# An antibody Fv against a Bacillales protein domain, substitution by substitution

Our target comes from a Bacillales protein annotated as containing a light-independent protochlorophyllide reductase subunit B-like C-terminal domain.

Here is its sequence: MKWQDESAQLLDELMKPLPVFVRPMAKKSIKSKVEQVAQQAGAEEVNKDHVVRGYIMAAPDKSRAVTALEANQIDLSPYADLLK

And here is the starting antibody Fv: VH: QVQLQQSDAELVKPGASVKISCKASGYTSTSSQMHWAKQKPEQGLEWIGYININSGSTKYNEKFKGKATLTADKSSSTAYMQLNSLTSEDSAVYFCKRLDGQHWGQGTTLTVSS VL: DIQMTQSPASLSVSVGETVTITCRASENINYGLAWYQQKQGKSPQLLVYAASFLADGVPSRFSGSGSGTQYSLKINSLQSEDFGSYYCQHLSEDSSTFGGGTRLEIK

Predicted starting complex, target first:
């Protein structure tokens, strides 16, 4: 599945707070969840919205997810229901 | 698919040594470290140490220094653990695992019996 | 060496209940923690890595949380397949320590 460049960049930035030795496993796992979100939305390409939604699915600790997304200048208002 | 295949169960006498193997197969892109753990019957897990299969460098839990010796064969992607001066306290299942915890060997049962 | 204190040592609970297992580290481990499930006679299976991320194939009723020295695994709406032993593990490139384990039994 094709990824927009800025979406791939966001995923890489979201891996940086994790220990280096788990980042390959985490990236593979989260990428899979992100592609599920994009496919369920009928999209042909992965955009940043799909990345944010897939990341939240993989990181059930909502406060930790909020911290990571805000550090990447993501507007959280569209995701309020997922972050409750 | 990554798989870790360990050598078969061992039945040995006190005072002997044993060498347990762990062969990695399939794709892996994360770490060259092979970690080892001990689990006595009906008990918890203890970390023994690791070996970097590529460089041969090792790190041990202080409790297992002198008991365990870790080696590796890079060409076959196989790690080995030798246990020396065996006693009944060494009777356990021994696991190898990758650093990230995603892949574990099936375990090797060691029974030390007079 | 970092010490990991896991509690409780055992629990007897019914299907459908919510369970929380805790691990306390002797010093800040900065999310360097994994949770495993182990069925009797089997190898441990990864549930949670980096304290709060779910491994592939792990049901969403499992969640990990915590920071610093204090970490938890929560199982919502316990299923019959969730009985077994659970372990936390501190992970770093230099050393590792397992918690003492929690045996989760059906009531």
């Amino acid at each position: 599945m094709k990824w927009q460049d800025e979406s791939a960049q966001l995923l890489d930035e979201l891996m940086k707070p994790l220990p280096v030795f788990v980042r390959p496993m985490a990236k593979k796992s989260i990428k899979s969840k992100v592609e599920q979100v994009a496919q369920q939305a009928g999209a042909e390409e992965v955009n940043k919205d799909h990345v944010v939604r897939g990341y939240i699915m993989a990181a059930p600790d909502k406060s930790r997810a909020v911290t990571a997304l805000e550090a990447n200048q993501i507007d959280l208002s569209p995701y309020a229901d997922l972050l409750k | 698919q990554v798989q870790l295949q360990q050598s078969d169960a061992e039945l040995v006498k006190p005072g002997a040594s044993v060498k347990i193997s762990c062969k990695a197969s399939g794709y892996t892109s994360t770490s060259s470290q092979m970690h080892w753990a001990k689990q006595k019957p009906e008990q918890g897990l203890e970390w023994i140490g690791y070996i970097n299969i590529n460089s041969g460098s090792t790190k041990y839990n202080e409790k297992f220094k002198g008991k365990a010796t870790l080696t590796a064969d890079k060409s076959s992607s196989t790690a080995y653990m030798q246990l020396n001066s065996l006693t009944s306290e060494d009777s356990a299942v021994y696991f190898c695992k990758r650093l990230d915890g995603q892949h574990w060997g099936q375990g090797t049962t060691l029974t030390v019996s007079s | 060496d970092i010490q990991m204190t896991q509690s409780p040592a055992s629990l007897s609970v019914s299907v459908g209940e919510t369970v929380t297992i805790t691990c306390r580290a002797s010093e800040n481990i900065n999310y360097g923690l994994a949770w495993y499930q182990q069925k009797q006679g089997k190898s441990p299976q990864l549930l949670v890595y980096a304290a709060s991320f779910l491994a592939d194939g792990v049901p969403s009723r499992f969640s990990g949380s915590g920071s610093g020295t204090q970490y938890s695994l929560k199982i919502n709406s316990l299923q019959s397949e969730d009985f077994g032993s659970y372990y936390c593990q501190h992970l770093s490139e230099d050393s590792s320590t397992f918690g003492g384990g929690t045996r989760l039994e059906i009531k």

We number sequentially along each chain. Every structure and every effect on binding you will meet is a computer prediction, with no laboratory test behind it.

Now the site. The target presents a helical stretch bearing Phe21, Val22, Met25, Ala26 and Ile30, with Leu18 and Pro19 in the loop before it. Nearby lie helical Tyr55 and Ala58, a loop of Ala59, Pro60 and Asp61, and then Arg64. At the start, the heavy-chain CDR-H3 meets target Phe21 and Met25, while the light-chain CDR-L2 reaches from Leu18 across to Arg64.

At each step we compare a variant with the parent sequence, the best design so far.

## Heavy-chain aspartate 100 to tryptophan, light-chain tyrosine 49 to arginine

Against the parent sequence, this pair is predicted to be far worse, and we drop it. Heavy-chain Asp100 originally rests on target Met25, and light-chain Tyr49 covers target Val22, Met25 and Ala26. The variant yields no reliable bound structure, so we cannot inspect new contacts or blame either substitution alone.

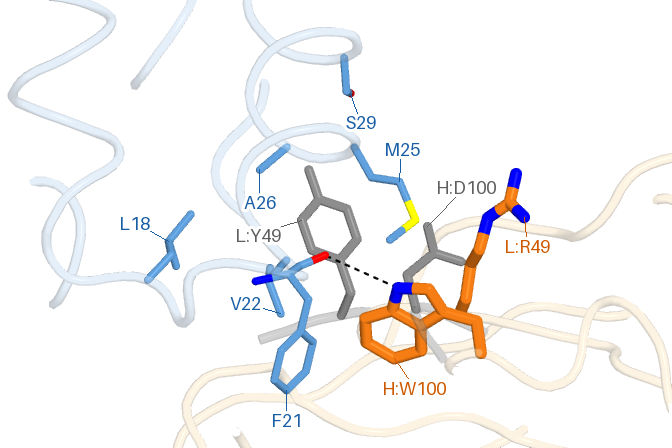
Heavy-chain Trp100 and light-chain Arg49 near target Val22, Met25 and Ala26, with old side chains gray, new ones orange and the target blue. Dashes in these pictures mark polar contacts in a single prediction; the text counts only contacts that most of the models share.

## Light-chain leucine 91 to glutamine and serine 92 to threonine

From what the model says, these CDR-L3 substitutions likely enhance binding, and both enter the parent sequence. Light-chain Gln91 lies against target Phe21 as leucine did, and Thr92, like serine, only grazes that ring. The contacts do not explain the gain or tell us which substitution supplies it.

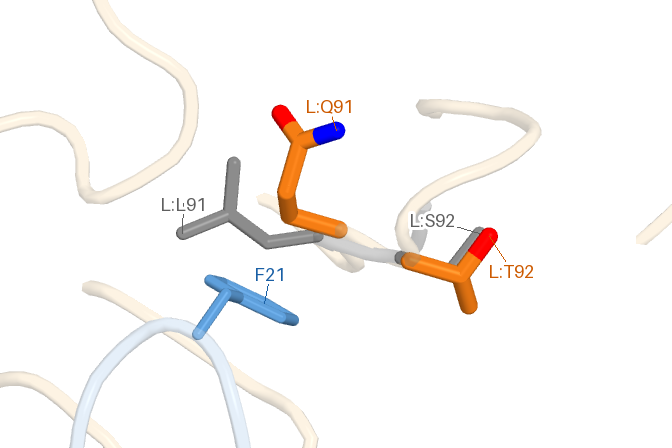
Light-chain Gln91 and Thr92 beside target Phe21.

## Light-chain phenylalanine 53 to leucine

For leucine here, the predicted call is far worse. Light-chain Phe53, in CDR-L2, reaches target Leu18, Ile30, Tyr55, Ala59 and Arg64, whereas leucine retains only Leu18. Both are hydrophobic, so the likely problem is size and shape: a short, branched side chain cannot span this pocket. We keep the ring.

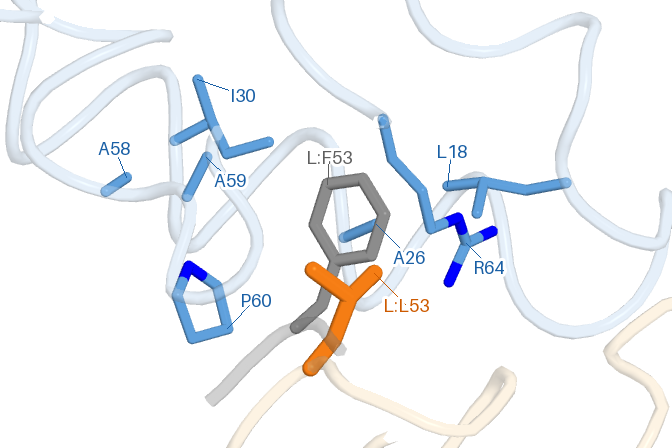
Light-chain Leu53 with target Leu18, Ile30 and Ala59.

## Light-chain serine 52 to glutamate

Glutamate also comes out far worse than the parent sequence in the prediction. Light-chain Ser52 hydrogen-bonds to target Arg64. Glutamate makes a salt bridge instead and touches target Pro60, but brings its negative charge close to target Asp61. Meanwhile, light-chain Phe53 loses target Ile30, Tyr55 and Ala59. Repulsion and lost packing probably outweigh the bridge.

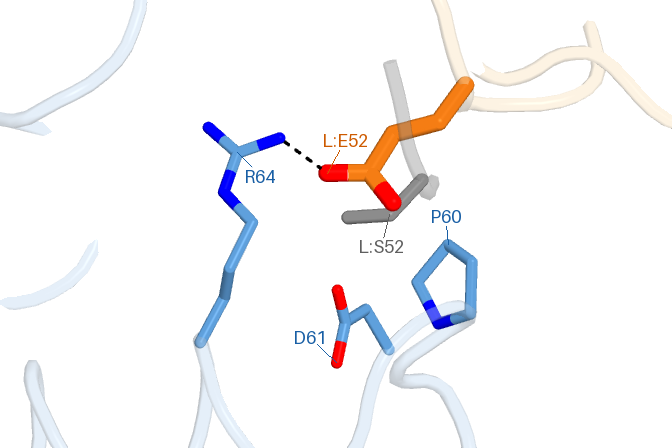
Light-chain Glu52 among target Pro60, Asp61 and Arg64.

## Light-chain serine 52 to aspartate

The model says aspartate likely diminishes binding, though less severely. It too trades serine's hydrogen bond for a salt bridge with target Arg64, sits near target Asp61, and costs light-chain Phe53 the same contacts. Shortening the acid apparently leaves the conflict in place, so serine stays.

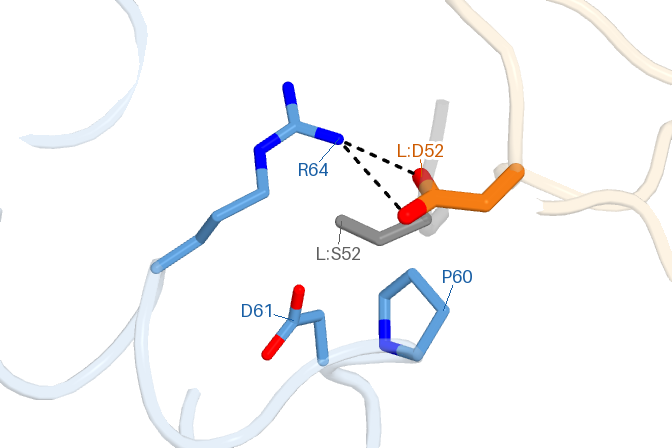
Light-chain Asp52 among target Pro60, Asp61 and Arg64.

## Light-chain glycine 32 to tyrosine

The computed call for tyrosine is better, and we carry it forward. Glycine at this CDR-L1 position makes no steady contact. Tyrosine lays its ring against target Pro19 and Phe21, and light-chain Ser52 now touches target Asp61. Proline and phenylalanine are good partners for an aromatic ring, so covering them plausibly explains the gain.

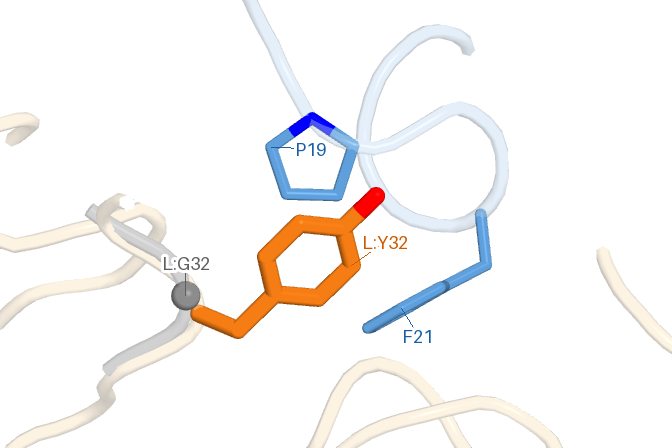
Light-chain Tyr32 with target Pro19 and Phe21.

## Heavy-chain leucine 99 to phenylalanine

Compared with our new parent sequence, phenylalanine is predicted to be worse and is discarded. In CDR-H3, leucine and phenylalanine both contact target Phe21, and heavy-chain Asp100 even gains target Val22. Nothing in those contacts explains the loss, though a rigid ring may fit less comfortably.

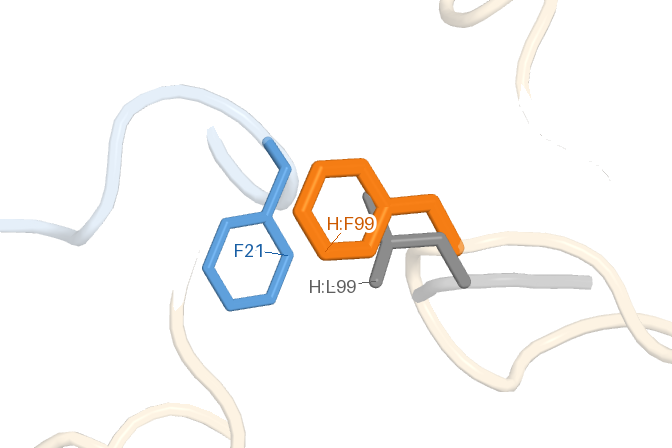
Heavy-chain Phe99 beside target Phe21.

## Heavy-chain leucine 99 to tyrosine

Tyrosine, according to the model, likely diminishes binding by a large margin. It still meets target Phe21, but light-chain Leu54 loses its backbone hydrogen bond with target Ala58. Perhaps the extra bulk nudges the whole Fv, with consequences across the interface. Leucine remains.

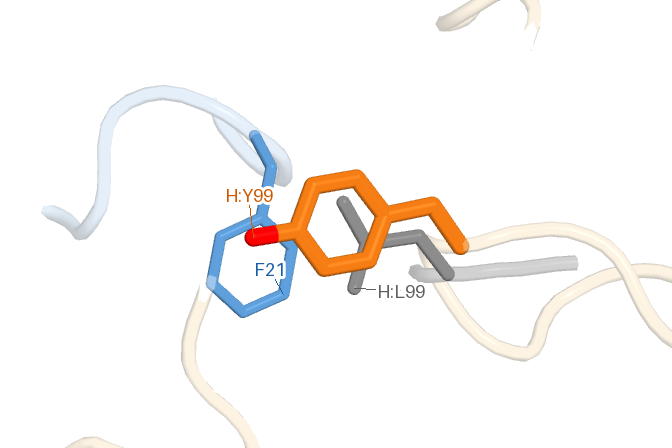
Heavy-chain Tyr99 beside target Phe21.

## Light-chain tyrosine 32 to histidine and serine 52 to threonine

For this pair, the predicted call is no real difference, and the parent sequence stands. Light-chain His32 keeps target Pro19 but gives up Phe21, which light-chain Glu93 now touches. Light-chain Thr52 preserves serine's contact with target Asp61 and hydrogen bond to Arg64, and also leans on that arginine. Small gains and losses may cancel.

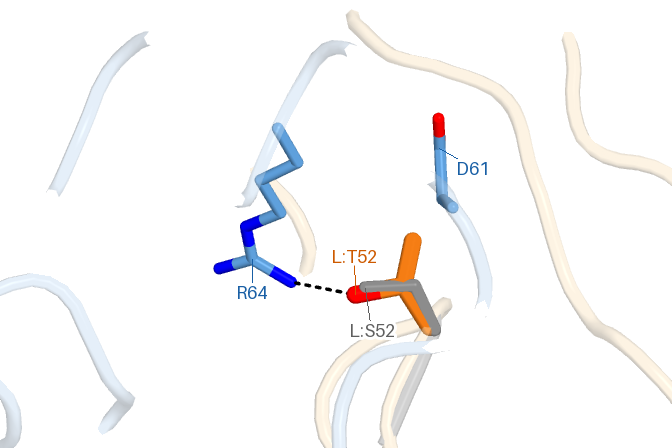
Light-chain Thr52 with target Asp61 and Arg64.

## Light-chain tyrosine 31 to glutamate

Glutamate is modelled as equivalent to the parent sequence, so we leave it behind. In CDR-L1, tyrosine's packing against target Arg64 becomes a salt bridge. Light-chain Ser52 and Phe53 now press against that arginine, but its hydrogen bonds to Ser52 and the light-chain Ala50 backbone disappear. Arg64 seems simply to exchange partners.

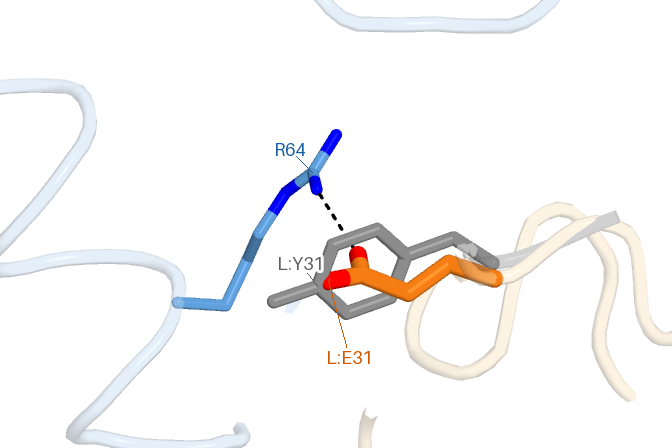
Light-chain Glu31 beside target Arg64.

## Heavy-chain leucine 99 to asparagine

The model suggests asparagine likely weakens binding, and it is not kept. Where leucine sits firmly on target Phe21, this smaller, polar residue hardly reaches it. Light-chain Phe53 also loses target Ile30 and Tyr55, and light-chain Ser52 leaves target Asp61. Hydrophobic contact here may help steady the whole pose.

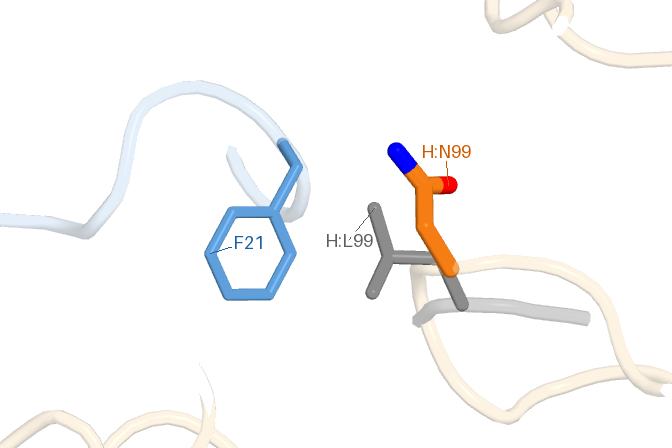
Heavy-chain Asn99 near target Phe21.

## Light-chain serine 52 to arginine and phenylalanine 53 to isoleucine

Our computed call on this pair is far worse. Light-chain Arg52 forms a salt bridge with target Asp61 but crowds the like-charged Arg64, mirroring the acids' problem. Light-chain Ile53 retains only target Leu18. Backbone hydrogen bonds from light-chain Ala50 to target Arg64 and light-chain Leu54 to target Ala58 also vanish. Either substitution could be responsible, and neither stays.

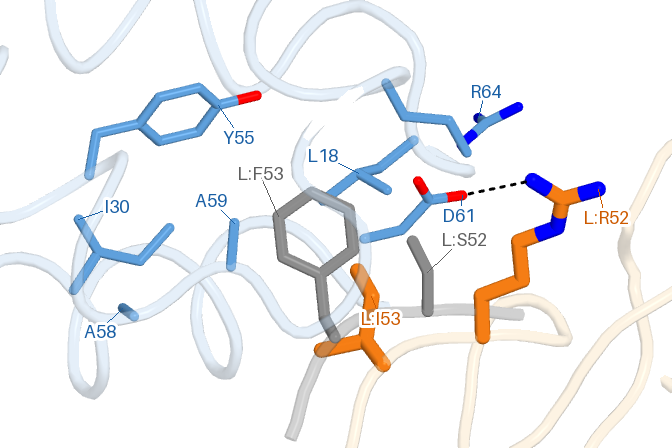
Light-chain Arg52 and Ile53 with target Leu18, Asp61 and Arg64.

## Light-chain phenylalanine 53 to isoleucine and leucine 54 to tyrosine

Set beside the parent sequence, this pair is likewise predicted to be far worse and is dropped. Light-chain Ile53 holds target Leu18 and Ala59 but misses Ile30 and Tyr55. Light-chain Tyr54 keeps leucine's backbone bond to target Ala58 and contact with Pro60, while light-chain Asp56 loses its salt bridge to target Lys33. The missing ring is a reasonable suspect, though this step cannot isolate it.

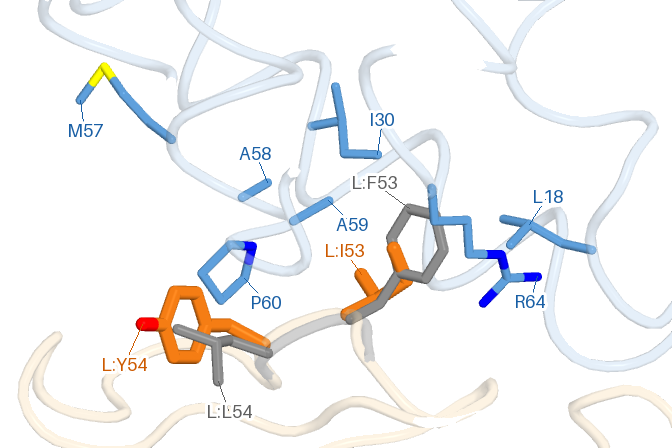
Light-chain Ile53 and Tyr54 with target Leu18, Ala58, Ala59 and Pro60.

## Heavy-chain leucine 99 to methionine, light-chain alanine 51 to tyrosine

From the model's view, these substitutions together likely leave binding unchanged, and we keep neither. Heavy-chain Met99 maintains leucine's contact with target Phe21. In CDR-L2, light-chain Tyr51 hydrogen-bonds to target Asp61 and Arg64, where alanine only brushed the arginine. The pose shifts, and Arg64 gains a hydrogen bond to light-chain Asn30 while losing those to Ala50 and Ser52. Again, this looks like an even exchange.

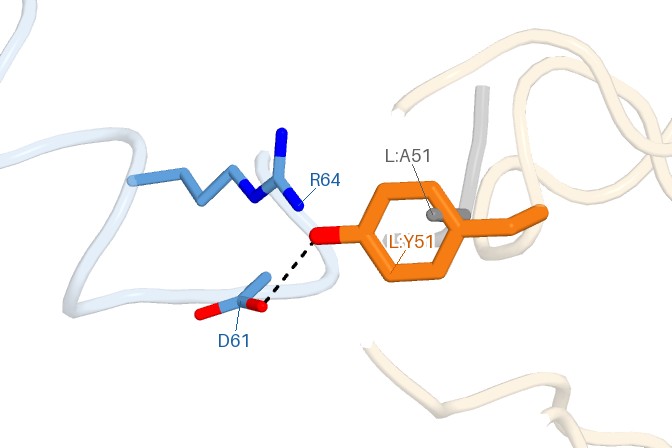
Light-chain Tyr51 with target Asp61 and Arg64.

## Light-chain phenylalanine 53 to tryptophan

For tryptophan, the predicted call is better, and it joins the parent sequence. The larger ring keeps target Leu18, Ile30 and Ala59, gives up Tyr55, and adds Ala26 and Pro60. Light-chain Tyr49 gains a hydrogen bond to the target Ala26 backbone, and light-chain Ser52 moves onto target Pro60. Notice the price: Ser52 no longer hydrogen-bonds to target Arg64, nor light-chain Leu54 to target Ala58. Fuller packing apparently more than pays for that.

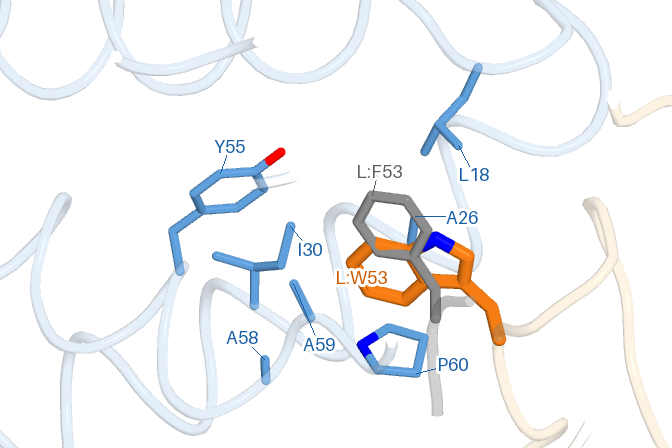
Light-chain Trp53 among target Leu18, Ala26, Ile30, Ala59 and Pro60.

## Heavy-chain threonine 30 to leucine

Leucine and the parent sequence are computed to be about equivalent, so threonine stays. This CDR-H1 position has no steady contact until leucine reaches target Pro24. That touch at the rim may bury too little surface to matter.

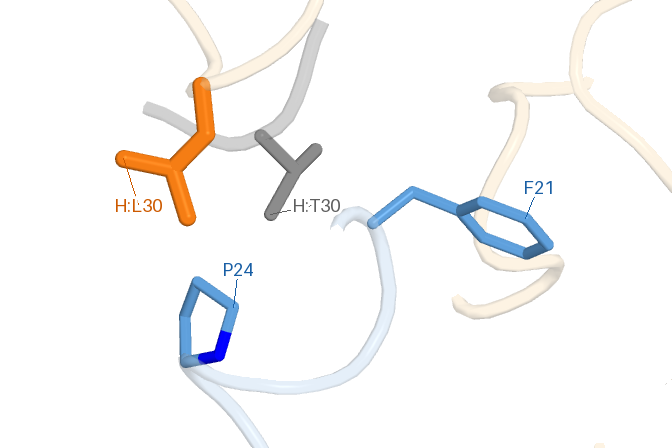
Heavy-chain Leu30 with target Phe21 and Pro24.

## Light-chain tyrosine 49 to glycine

The model indicates that glycine likely diminishes binding greatly, so we retain tyrosine. This framework residue covers target Val22, Met25 and Ala26 and hydrogen-bonds to the Ala26 backbone; glycine only skims Val22 and Met25. Light-chain Ala50 picks up Val22, but heavy-chain Asp100 and light-chain Leu46 both lose Met25. The ring seems to support its neighbours' packing as well as its own.

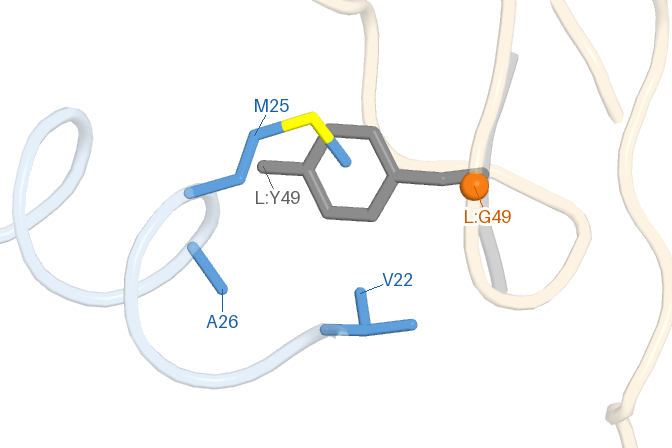
Light-chain Gly49 facing target Val22, Met25 and Ala26.

## Light-chain tyrosine 31 to arginine

The predicted call for arginine is no difference, and tyrosine remains. Light-chain Arg31 lies against target Arg64 as tyrosine does, despite the like charges. Since glutamate also changes little, this position appears indifferent to charge, perhaps because water screens it.

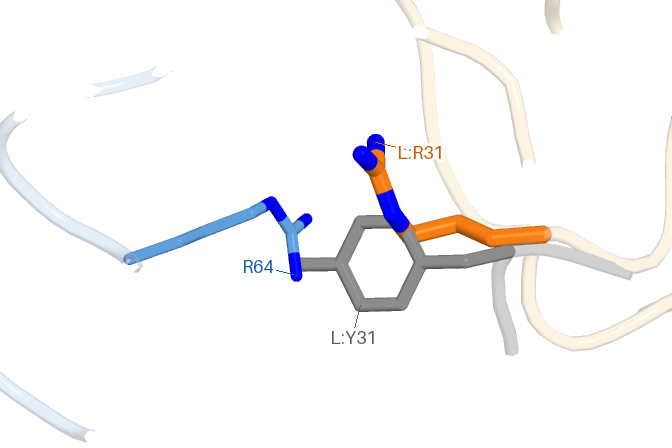
Light-chain Arg31 beside target Arg64.

## What this target wants from a binder

The best design overall carries light-chain Tyr32, Trp53, Gln91 and Thr92, with the heavy chain unchanged. It is predicted to be far better than the start, and its interface is modelled with confidence.

Here is its sequence: VH: QVQLQQSDAELVKPGASVKISCKASGYTSTSSQMHWAKQKPEQGLEWIGYININSGSTKYNEKFKGKATLTADKSSSTAYMQLNSLTSEDSAVYFCKRLDGQHWGQGTTLTVSS VL: DIQMTQSPASLSVSVGETVTITCRASENINYYLAWYQQKQGKSPQLLVYAASWLADGVPSRFSGSGSGTQYSLKINSLQSEDFGSYYCQHQTEDSSTFGGGTRLEIK

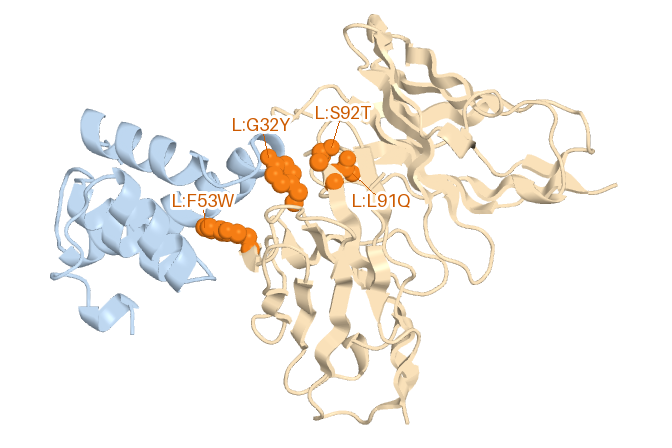
The final complex, with the target pale blue, the binder pale orange and side chains that differ from the start as orange spheres.

So what do the predictions favor? Above all, well-placed light-chain aromatic rings. Position 53 needs a large one, preferably tryptophan, among target Leu18, Ala26, Ile30, Ala59 and Pro60. Tyr49 should cover the helix at target Val22, Met25 and Ala26, and tyrosine at 32 does well over target Pro19 and Phe21.

Around target Phe21, the predictions also favor light-chain Gln91 and Thr92, tested only together, and a medium-sized aliphatic residue at heavy-chain 99. Leucine works there, and methionine is tolerated within a pair of substitutions.

Near target Asp61 and Arg64, they favor a small, neutral residue at light-chain 52. Those opposite charges sit together, so attracting one risks repelling the other, and no new salt bridge we have seen brings a predicted gain. Light-chain 31 and heavy-chain 30 appear permissive.

What the predictions advise against is removing the rings at light-chain 49 or 53, placing a charge at light-chain 52, or putting an aromatic or small polar residue at heavy-chain 99.